Researcher: The target is glutathione S-transferase 1-1 from Schizophora, a group of flies. Its sequence is: MDFYYMPASAPCRAVLLTAQCVGIELNKILLDLRAGEHLTPEFLKINPQHTIPTLVDKDFALWESRAIMIYLVEQYAKTDSLYSQCPETRATINQRLYFDMNLALTFGKYFYKPVMSKTPFDPEQRKQLETQLELFNTLLAGNNFVIGETLTLADLALLATISTIDVAQCLKDFNVNVRKYAHIQKWYENMRAVTPGFKENQEGCLEMKKFLEGQ

The starting design is a 91-residue minibinder: GVDPAIKEALREELERAVARGATPLELVKVINEFLSPDEADLLHFVAAQSPDAPGSPHYRRATVDEIVDTVADVFPPAFGPDGAYARRRRQ

In silico complex, binder last:
């Protein structure tokens, strides 16, 4: 199955983490976004929103990283551990996936414009990001994973997002430190120890770091 | 500062491209002519993070004026005296 991606993208890495945990191999297709490969008539037929990640499984095309993650588990996982069939647990996983999406959007509001415009980071937007990280730290208290004692899709999505925020510290005056939150730090080191594909996630973060340092 | 003449130059080129039926890819190529290679790399890096990223010319519902204003807001140096377009005009 074809996977259109770029390794610096947190949503793309969340799907790759899921594939590793399920034990499936994706045919990875790196898009040259500068050349506009996501905007060709051929790609627009697959995904009219022209975004990555995009998955094609035979005749089935799907985008939105969190939807792709759910599809891979439901279609190919041997157990339901990553995405429980228990309605209450499944609903909580969904809730945490929406929390991850809001965290990623909040990071993007703080991060993207200063990087592109070469302007100072906005302290008000930093405070909004820190508020979301404080909430995540609170949600982790007393738990080894995002949801209790079991690795789920919520952990994989948040790992990709948190590791992206962590590497953004390479930028002067970014001034957000995810590791200062005790429960996030403990969770992150646990994820390093137990998550299939953690090394590959960090290699994608290195690609992002190279982009940022070349600026 | 953003030079209104450079914004107008981009707007005029995009309008001509739209008038001849330009694809989204062709519009990106027009925009890239106003950017340095590094600015174009930043655009692609940011676009990979979100389809809603500022300055993305990929929005099919955006008007030419909205595209120009967004790109100039995101890349003010490209629209200044030391931007790629201004440097090419002086050479």
């Amino acid at each position: 199955m074809d996977f259109y991606y770029m390794p610096a993208s947190a949503p793309c890495r969340a799907v790759l983490l899921t594939a590793q945990c399920v034990g499936i191999e994706l045919n990875k297709i790196l898009l040259d976004l500068r050349a506009g490969e996501h905007l060709t008539p051929e790609f627009l037929k697959i995904n009219p929103q022209h975004t990555i990640p995009t998955l094609v499984d035979k005749d089935f095309a799907l985008w939105e990283s969190r939807a792709i993650m759910i599809y891979l588990v439901e279609q190919y996982a041997k157990t339901d551990s990553l995405y429980s069939q228990c309605p209450e647990t499944r609903a909580t996983i969904n809730q945490r996936l929406y929390f991850d999406m809001n965290l990623a959007l909040t990071f993007g509001k703080y991060f993207y414009k200063p990087v592109m415009s070469k302007t100072p980071f906005d302290p008000e937007q930093r405070k909004q990001l820190e508020t979301q990280l404080e909430l995540f730290n609170t949600l982790l208290a007393g738990n080894n994973f995002v949801i209790g004692e079991t690795l789920t899709l919520a952990d994989l999505a948040l790992l990709a997002t948190i590791s992206t925020i962590d590497v953004a510290q390479c930028l002067k005056d970014f001034n957000v430190n995810v590791r200062k939150y005790a429960h996030i730090q403990k969770w992150y080191e646990n994820m390093r120890a137990v998550t299939p594909g953690f090394k590959e996630n960090q290699e994608g973060c290195l690609e992002m770091k190279k982009f940022l340092e070349g600026q | 500062g953003v030079d209104p003449a450079i914004k107008e130059a981009l707007r005029e080129e995009l309008e001509r491209a739209v008038a001849r039926g330009a694809t989204p890819l062709e519009l990106v190529k027009v925009i890239n002519e106003f950017l340095s290679p590094d600015e174009a790399d930043l655009l692609h890096f940011v676009a990979a993070q979100s389809p809603d990223a500022p300055g993305s010319p990929h929005y099919r519902r955006a008007t030419v004026d909205e595209i120009v204003d967004t790109v100039a807001d995101v890349f003010p140096p490209a629209f200044g005296p030391d931007g790629a377009y201004a440097r090419r005009r002086r050479q």

Where on the target does it sit?

Modeller: It spans two patches of target helices and loops. One includes Leu33, Arg34, Leu39 and the loop around His50, and the other includes Tyr112, Lys113, Met116 and Ser117. The binder's helix 2 meets the first, helix 4 meets the second, and helix 3 reaches both. All structures and changes in binding here are predictions, not measurements.

Researcher: What does the first substitution, H44R in helix 3, do?

Modeller: Predicted binding is reduced. The binder's His44 rests against target Leu33 and Arg34, whereas the arginine variant cannot be placed reliably. A positive charge beside Arg34 may be repelled. The starting design remains the running best.

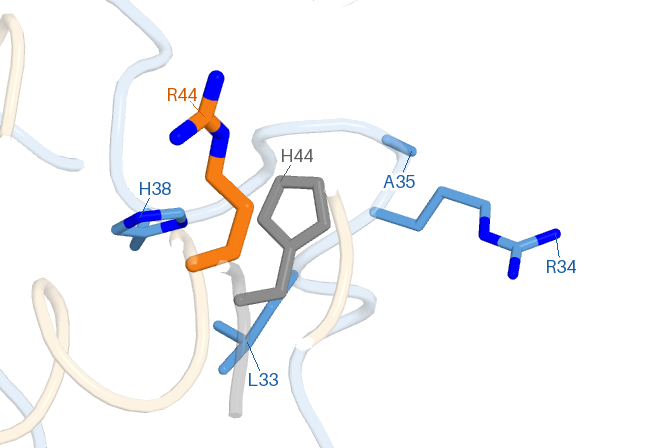
H44R is shown with the old side chain in gray, the new one in orange, and target Leu33, Arg34, Ala35 and His38 in blue. Dashes in these pictures mark polar contacts in a single prediction; the discussion ignores those that don't recur across predictions.

Researcher: And H44Q, at the same position?

Modeller: Predicted binding is essentially unchanged. Glutamine keeps the contact with target Leu33 and exchanges Arg34 for a hydrogen bond to His38, while binder Ala48 gains contact with target Ile52. A neutral polar side chain seems acceptable, but His44 stays.

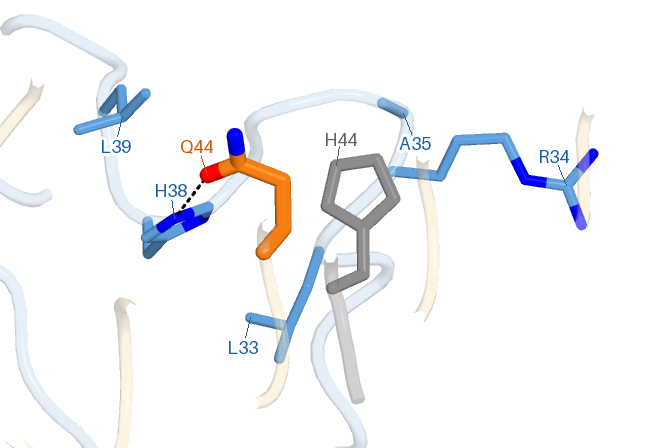
H44Q is shown with target Leu33, Arg34, His38 and Leu39.

Researcher: What about A40E, one turn earlier in that helix?

Modeller: Computed binding goes down, so Ala40 is kept. The alanine lies against target Arg34. Glutamate might seem a natural partner for arginine, yet the variant has no dependable bound arrangement. Opposite charges help only if the geometry lets them pair, and here it may not.

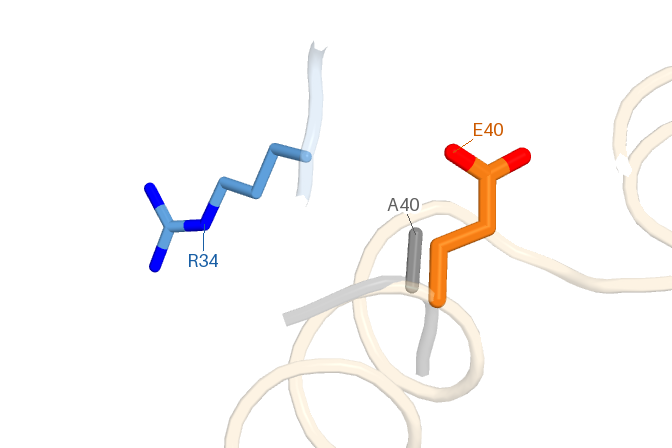
A40E is shown beside target Arg34.

Researcher: How do Q49I in helix 3 and D73Y in helix 4 fare together?

Modeller: Predicted binding is weaker, and neither is kept. Binder Gln49 only grazes target Ser9, Ala10, Pro11 and Tyr112, while Asp73 forms a salt bridge with target Lys113. The variant's placement is uncertain. Tyrosine cannot supply that charge pair, but this round cannot apportion the loss between the substitutions.

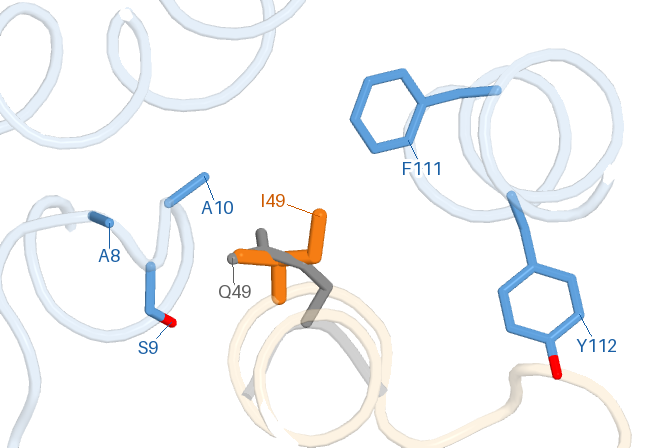
Q49I is shown with target Ala8, Ser9, Ala10 and Tyr112.

Researcher: What happens with F45G, in the middle of helix 3?

Modeller: The modelled interface deteriorates. Phe45 presses against target Ala8, and with glycine the binder has no well-defined position. Removing the ring probably leaves a gap, and glycine's flexibility may also loosen the helix.

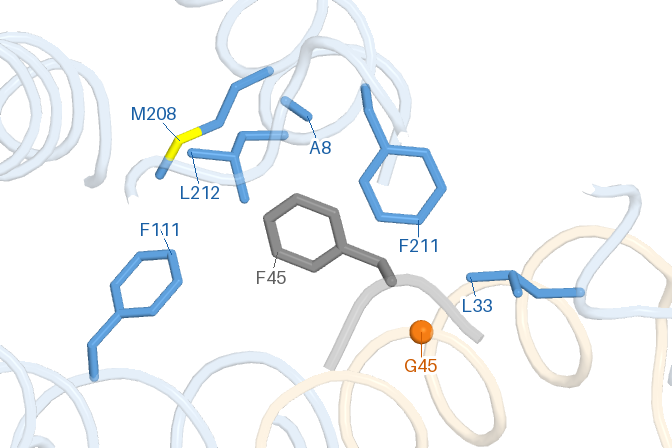
F45G is shown with target Ala8, Leu33, Phe111 and Phe211.

Researcher: And F45V?

Modeller: Predicted binding is again weaker, with no trustworthy placement. Valine is hydrophobic, but may be too short to reach target Ala8 as the ring does. Both replacements are smaller than phenylalanine and less suited to a helix, so either property could matter. Phe45 stays.

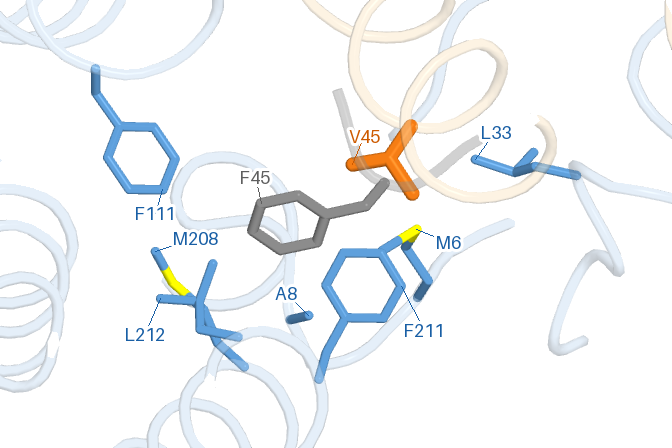
F45V is shown with target Met6, Ala8, Leu33 and Phe211.

Researcher: What does P24A do in helix 2?

Modeller: Computed binding holds about level, and Pro24 is retained. Proline sits against target Leu39, which alanine hardly reaches. Elsewhere, binder Phe45 gains target Met6 and binder Gln49 gains target Ser9, while His44 loses target Arg34. These shifts may offset one another.

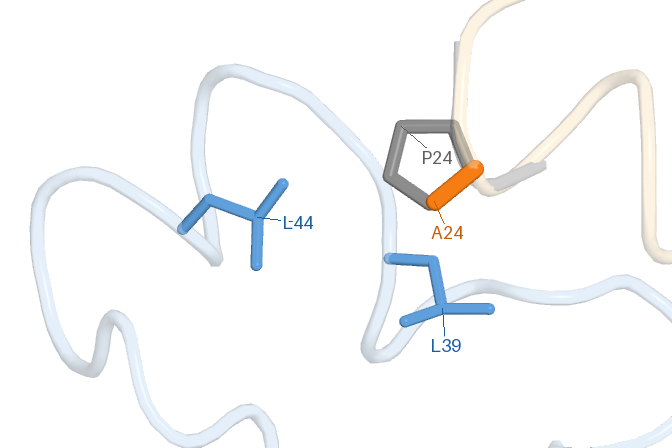
P24A is shown with target Leu39 and Leu44.

Researcher: How about D73T on its own?

Modeller: Predicted binding is reduced, so Asp73 stays. Neutral threonine cannot reproduce the salt bridge to target Lys113, and the variant's contacts are too uncertain to describe. This suggests the charge pair is useful, which also fits the round containing D73Y.

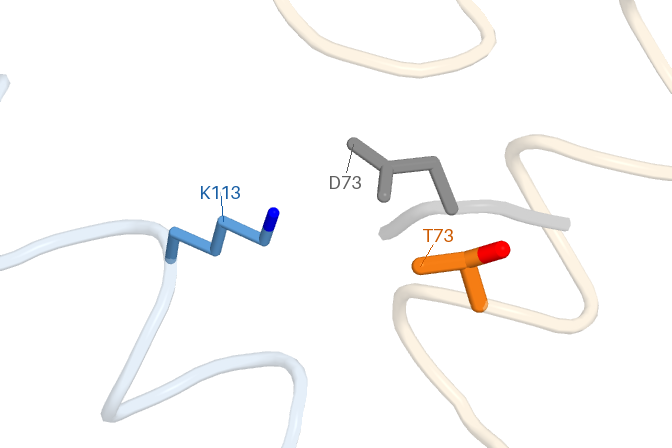
D73T is shown beside target Lys113.

Researcher: And next to it in helix 4, V74H?

Modeller: There is little change in predicted binding, and Val74 is kept. Valine touches target Met116 while its backbone hydrogen-bonds to Ser117. Histidine touches target Lys113 and Met116 but lacks that bonding. The binder also loses the Asp73 salt bridge and Pro76's contact with target Ser117, while its Asp38 backbone gains a hydrogen bond to target Gln215. New contacts can apparently make up for the salt bridge.

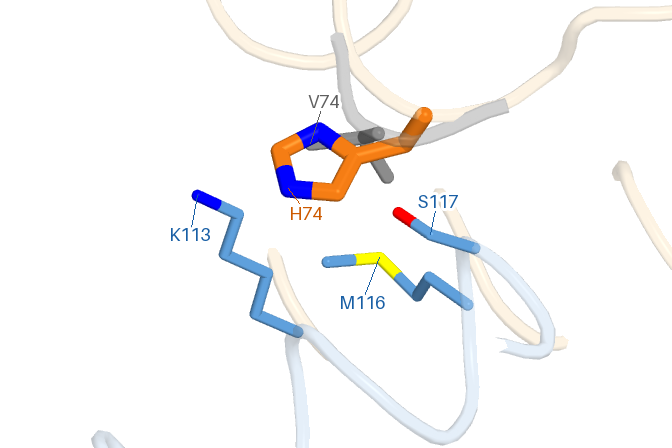
V74H is shown with target Lys113, Met116 and Ser117.

Researcher: What comes of pairing two loop substitutions, R60N and F75M?

Modeller: Predicted binding is greatly improved, and this becomes the running best. Asn60 hydrogen-bonds to the backbone of target Pro48, as arginine does, and Met75 lies against target Met116, as phenylalanine does. The contacts therefore don't explain the gain, and this round alone cannot credit either substitution.

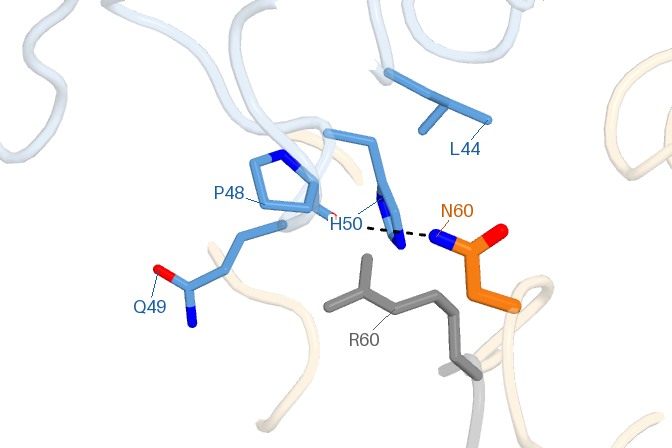
R60N is shown with target Leu44, Pro48, Gln49 and His50.

Researcher: On that design, what about N32Q in helix 2 together with A40W?

Modeller: Computed binding goes down, and both are dropped. In the running best, Asn32 hydrogen-bonds to the backbone of target Arg34, but the longer glutamine makes no lasting contact. Trp40 now bonds to that backbone and still lies against Arg34.

Other contacts shift too. Binder Phe45 trades target Ala8 and Ser9 for Leu212, Pro24 loses target Leu39, and binder Ala48 and Gln49 gain target Ser9 and Tyr112 respectively. The bulky tryptophan may displace the binder, though the two substitutions' effects cannot be separated.

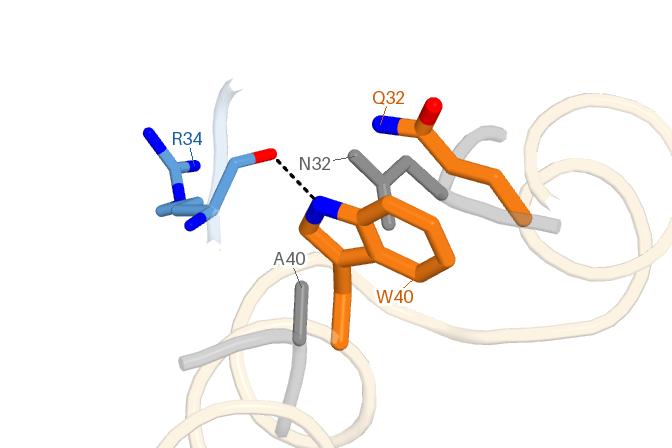
A40W and N32Q are shown with target Arg34.

Researcher: What if M75F puts the phenylalanine back?

Modeller: Predicted binding is weaker, so Met75 stays. Because Asn60 is untouched, this isolates a contribution from methionine. Both side chains contact target Met116, so the difference may lie in fit: a flexible chain could mould to that neighbour better than a rigid ring.

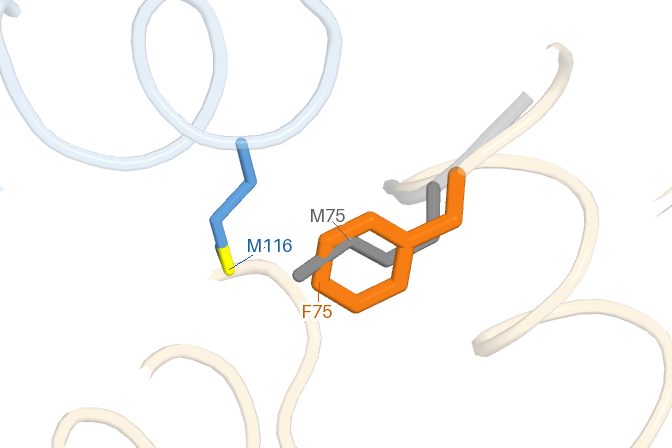
M75F is shown beside target Met116.

Researcher: How does L25V in helix 2 fare?

Modeller: The modelled interface improves, and Val25 joins the running best. Leucine touches target Gly36, whereas valine meets Leu39 and Thr40, although binder Val28 loses its own contact with Leu39. The shorter, branched side chain may nest better against those target side chains than leucine does against a glycine.

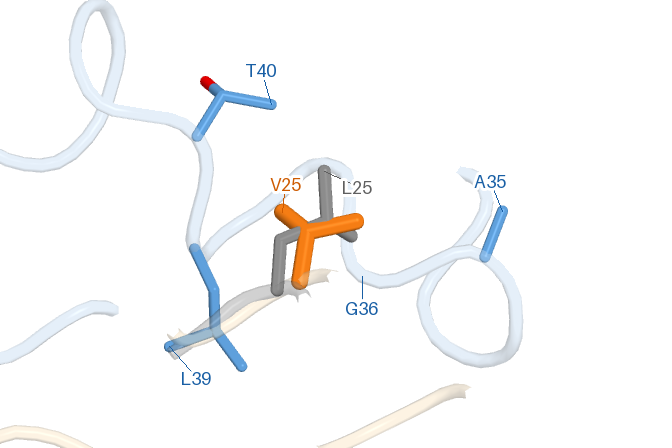
L25V is shown with target Ala35, Gly36, Leu39 and Thr40.

Researcher: What is the effect of N32K?

Modeller: Computed binding goes down sharply, and Asn32 is kept. Its amide hydrogen-bonds to the backbone of target Arg34, while the lysine variant finds no convincing placement. Lysine is longer and would bring positive charge near the arginine. Since glutamine also lacks the bond in its paired round, asparagine's short reach probably matters.

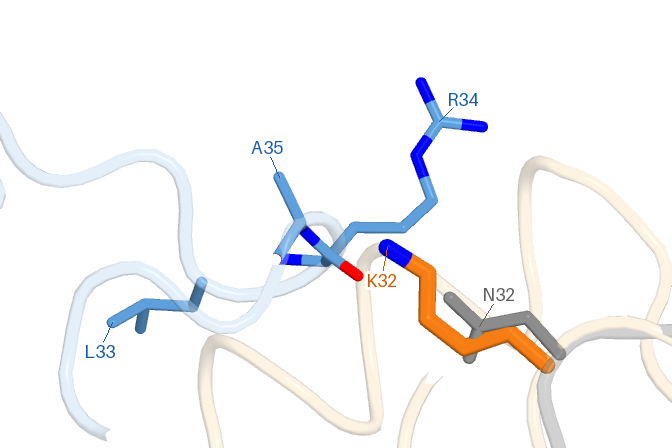
N32K, laid onto the earlier design's pose, is shown with target Leu33, Arg34 and Ala35.

Researcher: And D41M, in helix 3?

Modeller: Predicted binding is about the same, so Asp41 remains. Aspartate forms a salt bridge with target Arg34 and touches Phe211. Methionine keeps only Phe211, while the backbone of binder Pro37 gains a hydrogen bond to target Arg34. That alternative partner may compensate for the missing charge.

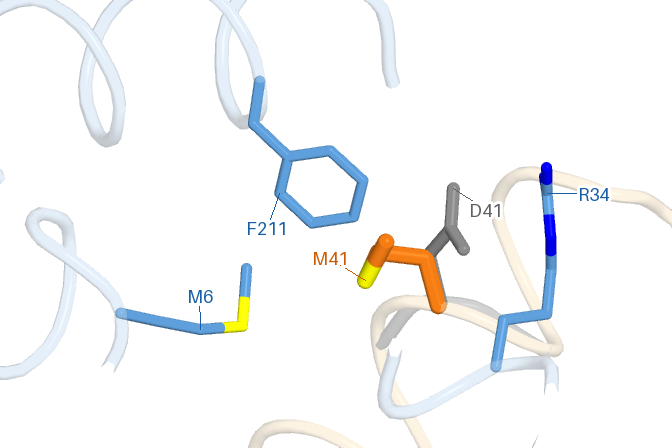
D41M is shown with target Met6, Arg34 and Phe211.

Researcher: What does P57I do, in the loop after helix 3?

Modeller: Predicted binding is much stronger, making this the running best. Proline only brushes target His50, whereas Ile57 hydrogen-bonds to it through the binder's backbone. Proline has no backbone amide hydrogen and restricts a loop's shape, so the gain may come from freeing the backbone more than from isoleucine's side chain.

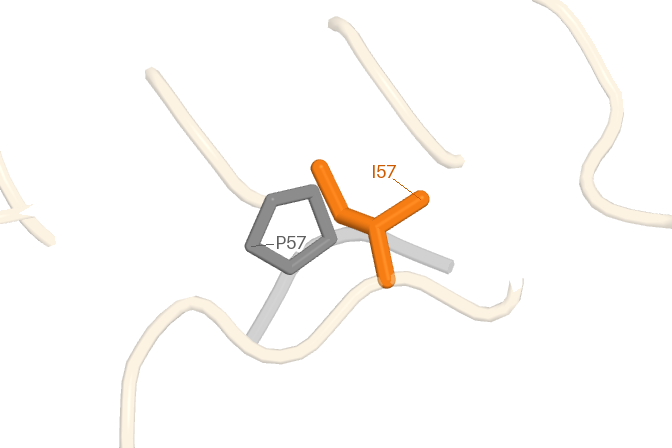
P57I is shown alone, with no target residue close enough to be drawn.

Researcher: What about D41W?

Modeller: It leaves predicted binding roughly unchanged and is not carried forward. Tryptophan gives up the salt bridge to target Arg34 and lies against Met6, Ala8 and Phe211. Binder Pro37 again bonds to Arg34, and binder Asp38 gains target Phe211 and a hydrogen bond to Gln215, which binder Leu42 no longer touches. Hydrophobic contact and new hydrogen bonds seem to balance the lost charge pair.

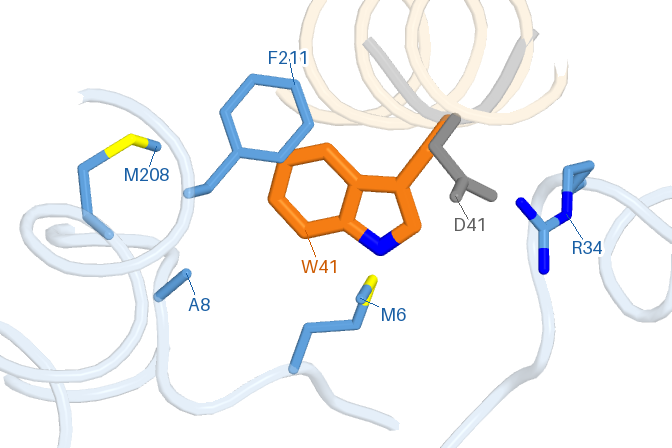
D41W is shown with target Met6, Ala8, Arg34 and Phe211.

Researcher: Which design is best overall?

Modeller: The one carrying L25V, P57I, R60N and F75M. Its predicted binding is far stronger than the starting design's, and its interface is modelled with confidence. Its sequence is: GVDPAIKEALREELERAVARGATPVELVKVINEFLSPDEADLLHFVAAQSPDAPGSIHYNRATVDEIVDTVADVMPPAFGPDGAYARRRRQ

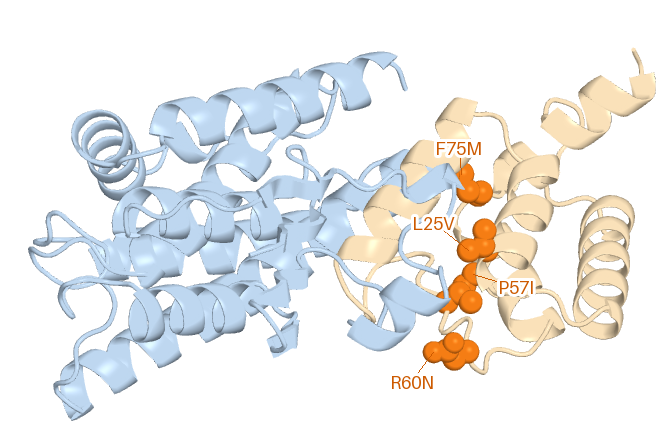
The whole final complex is shown with the target in pale blue, the binder in pale orange, and the side chains that differ from the start as orange spheres.

Researcher: So what does this target want from a binder?

Modeller: Around target Leu33 and Arg34, the predictions favor compact, neutral binder residues: Asn32 to bond with the target's backbone, Ala40 to sit close, and histidine or glutamine at position 44. They favor Val25 against target Leu39 and Thr40, and the large ring of Phe45 against target Ala8. In the binder's loop, they prefer isoleucine to proline at 57, with a backbone hydrogen bond to target His50. Asn60 keeps a bond to target Pro48, though its own contribution is unresolved.

On the other patch, they favor flexible, hydrophobic Met75 against target Met116 and acidic Asp73 opposite target Lys113. Binder position 41 is tolerant, accepting aspartate, methionine or tryptophan, and alanine at 24 or histidine at 74 makes little difference.

The predictions argue against long, positive side chains at binder positions 32 and 44, glutamate at 40, the pairing of Gln32 with Trp40, small residues at 45, and threonine at 73.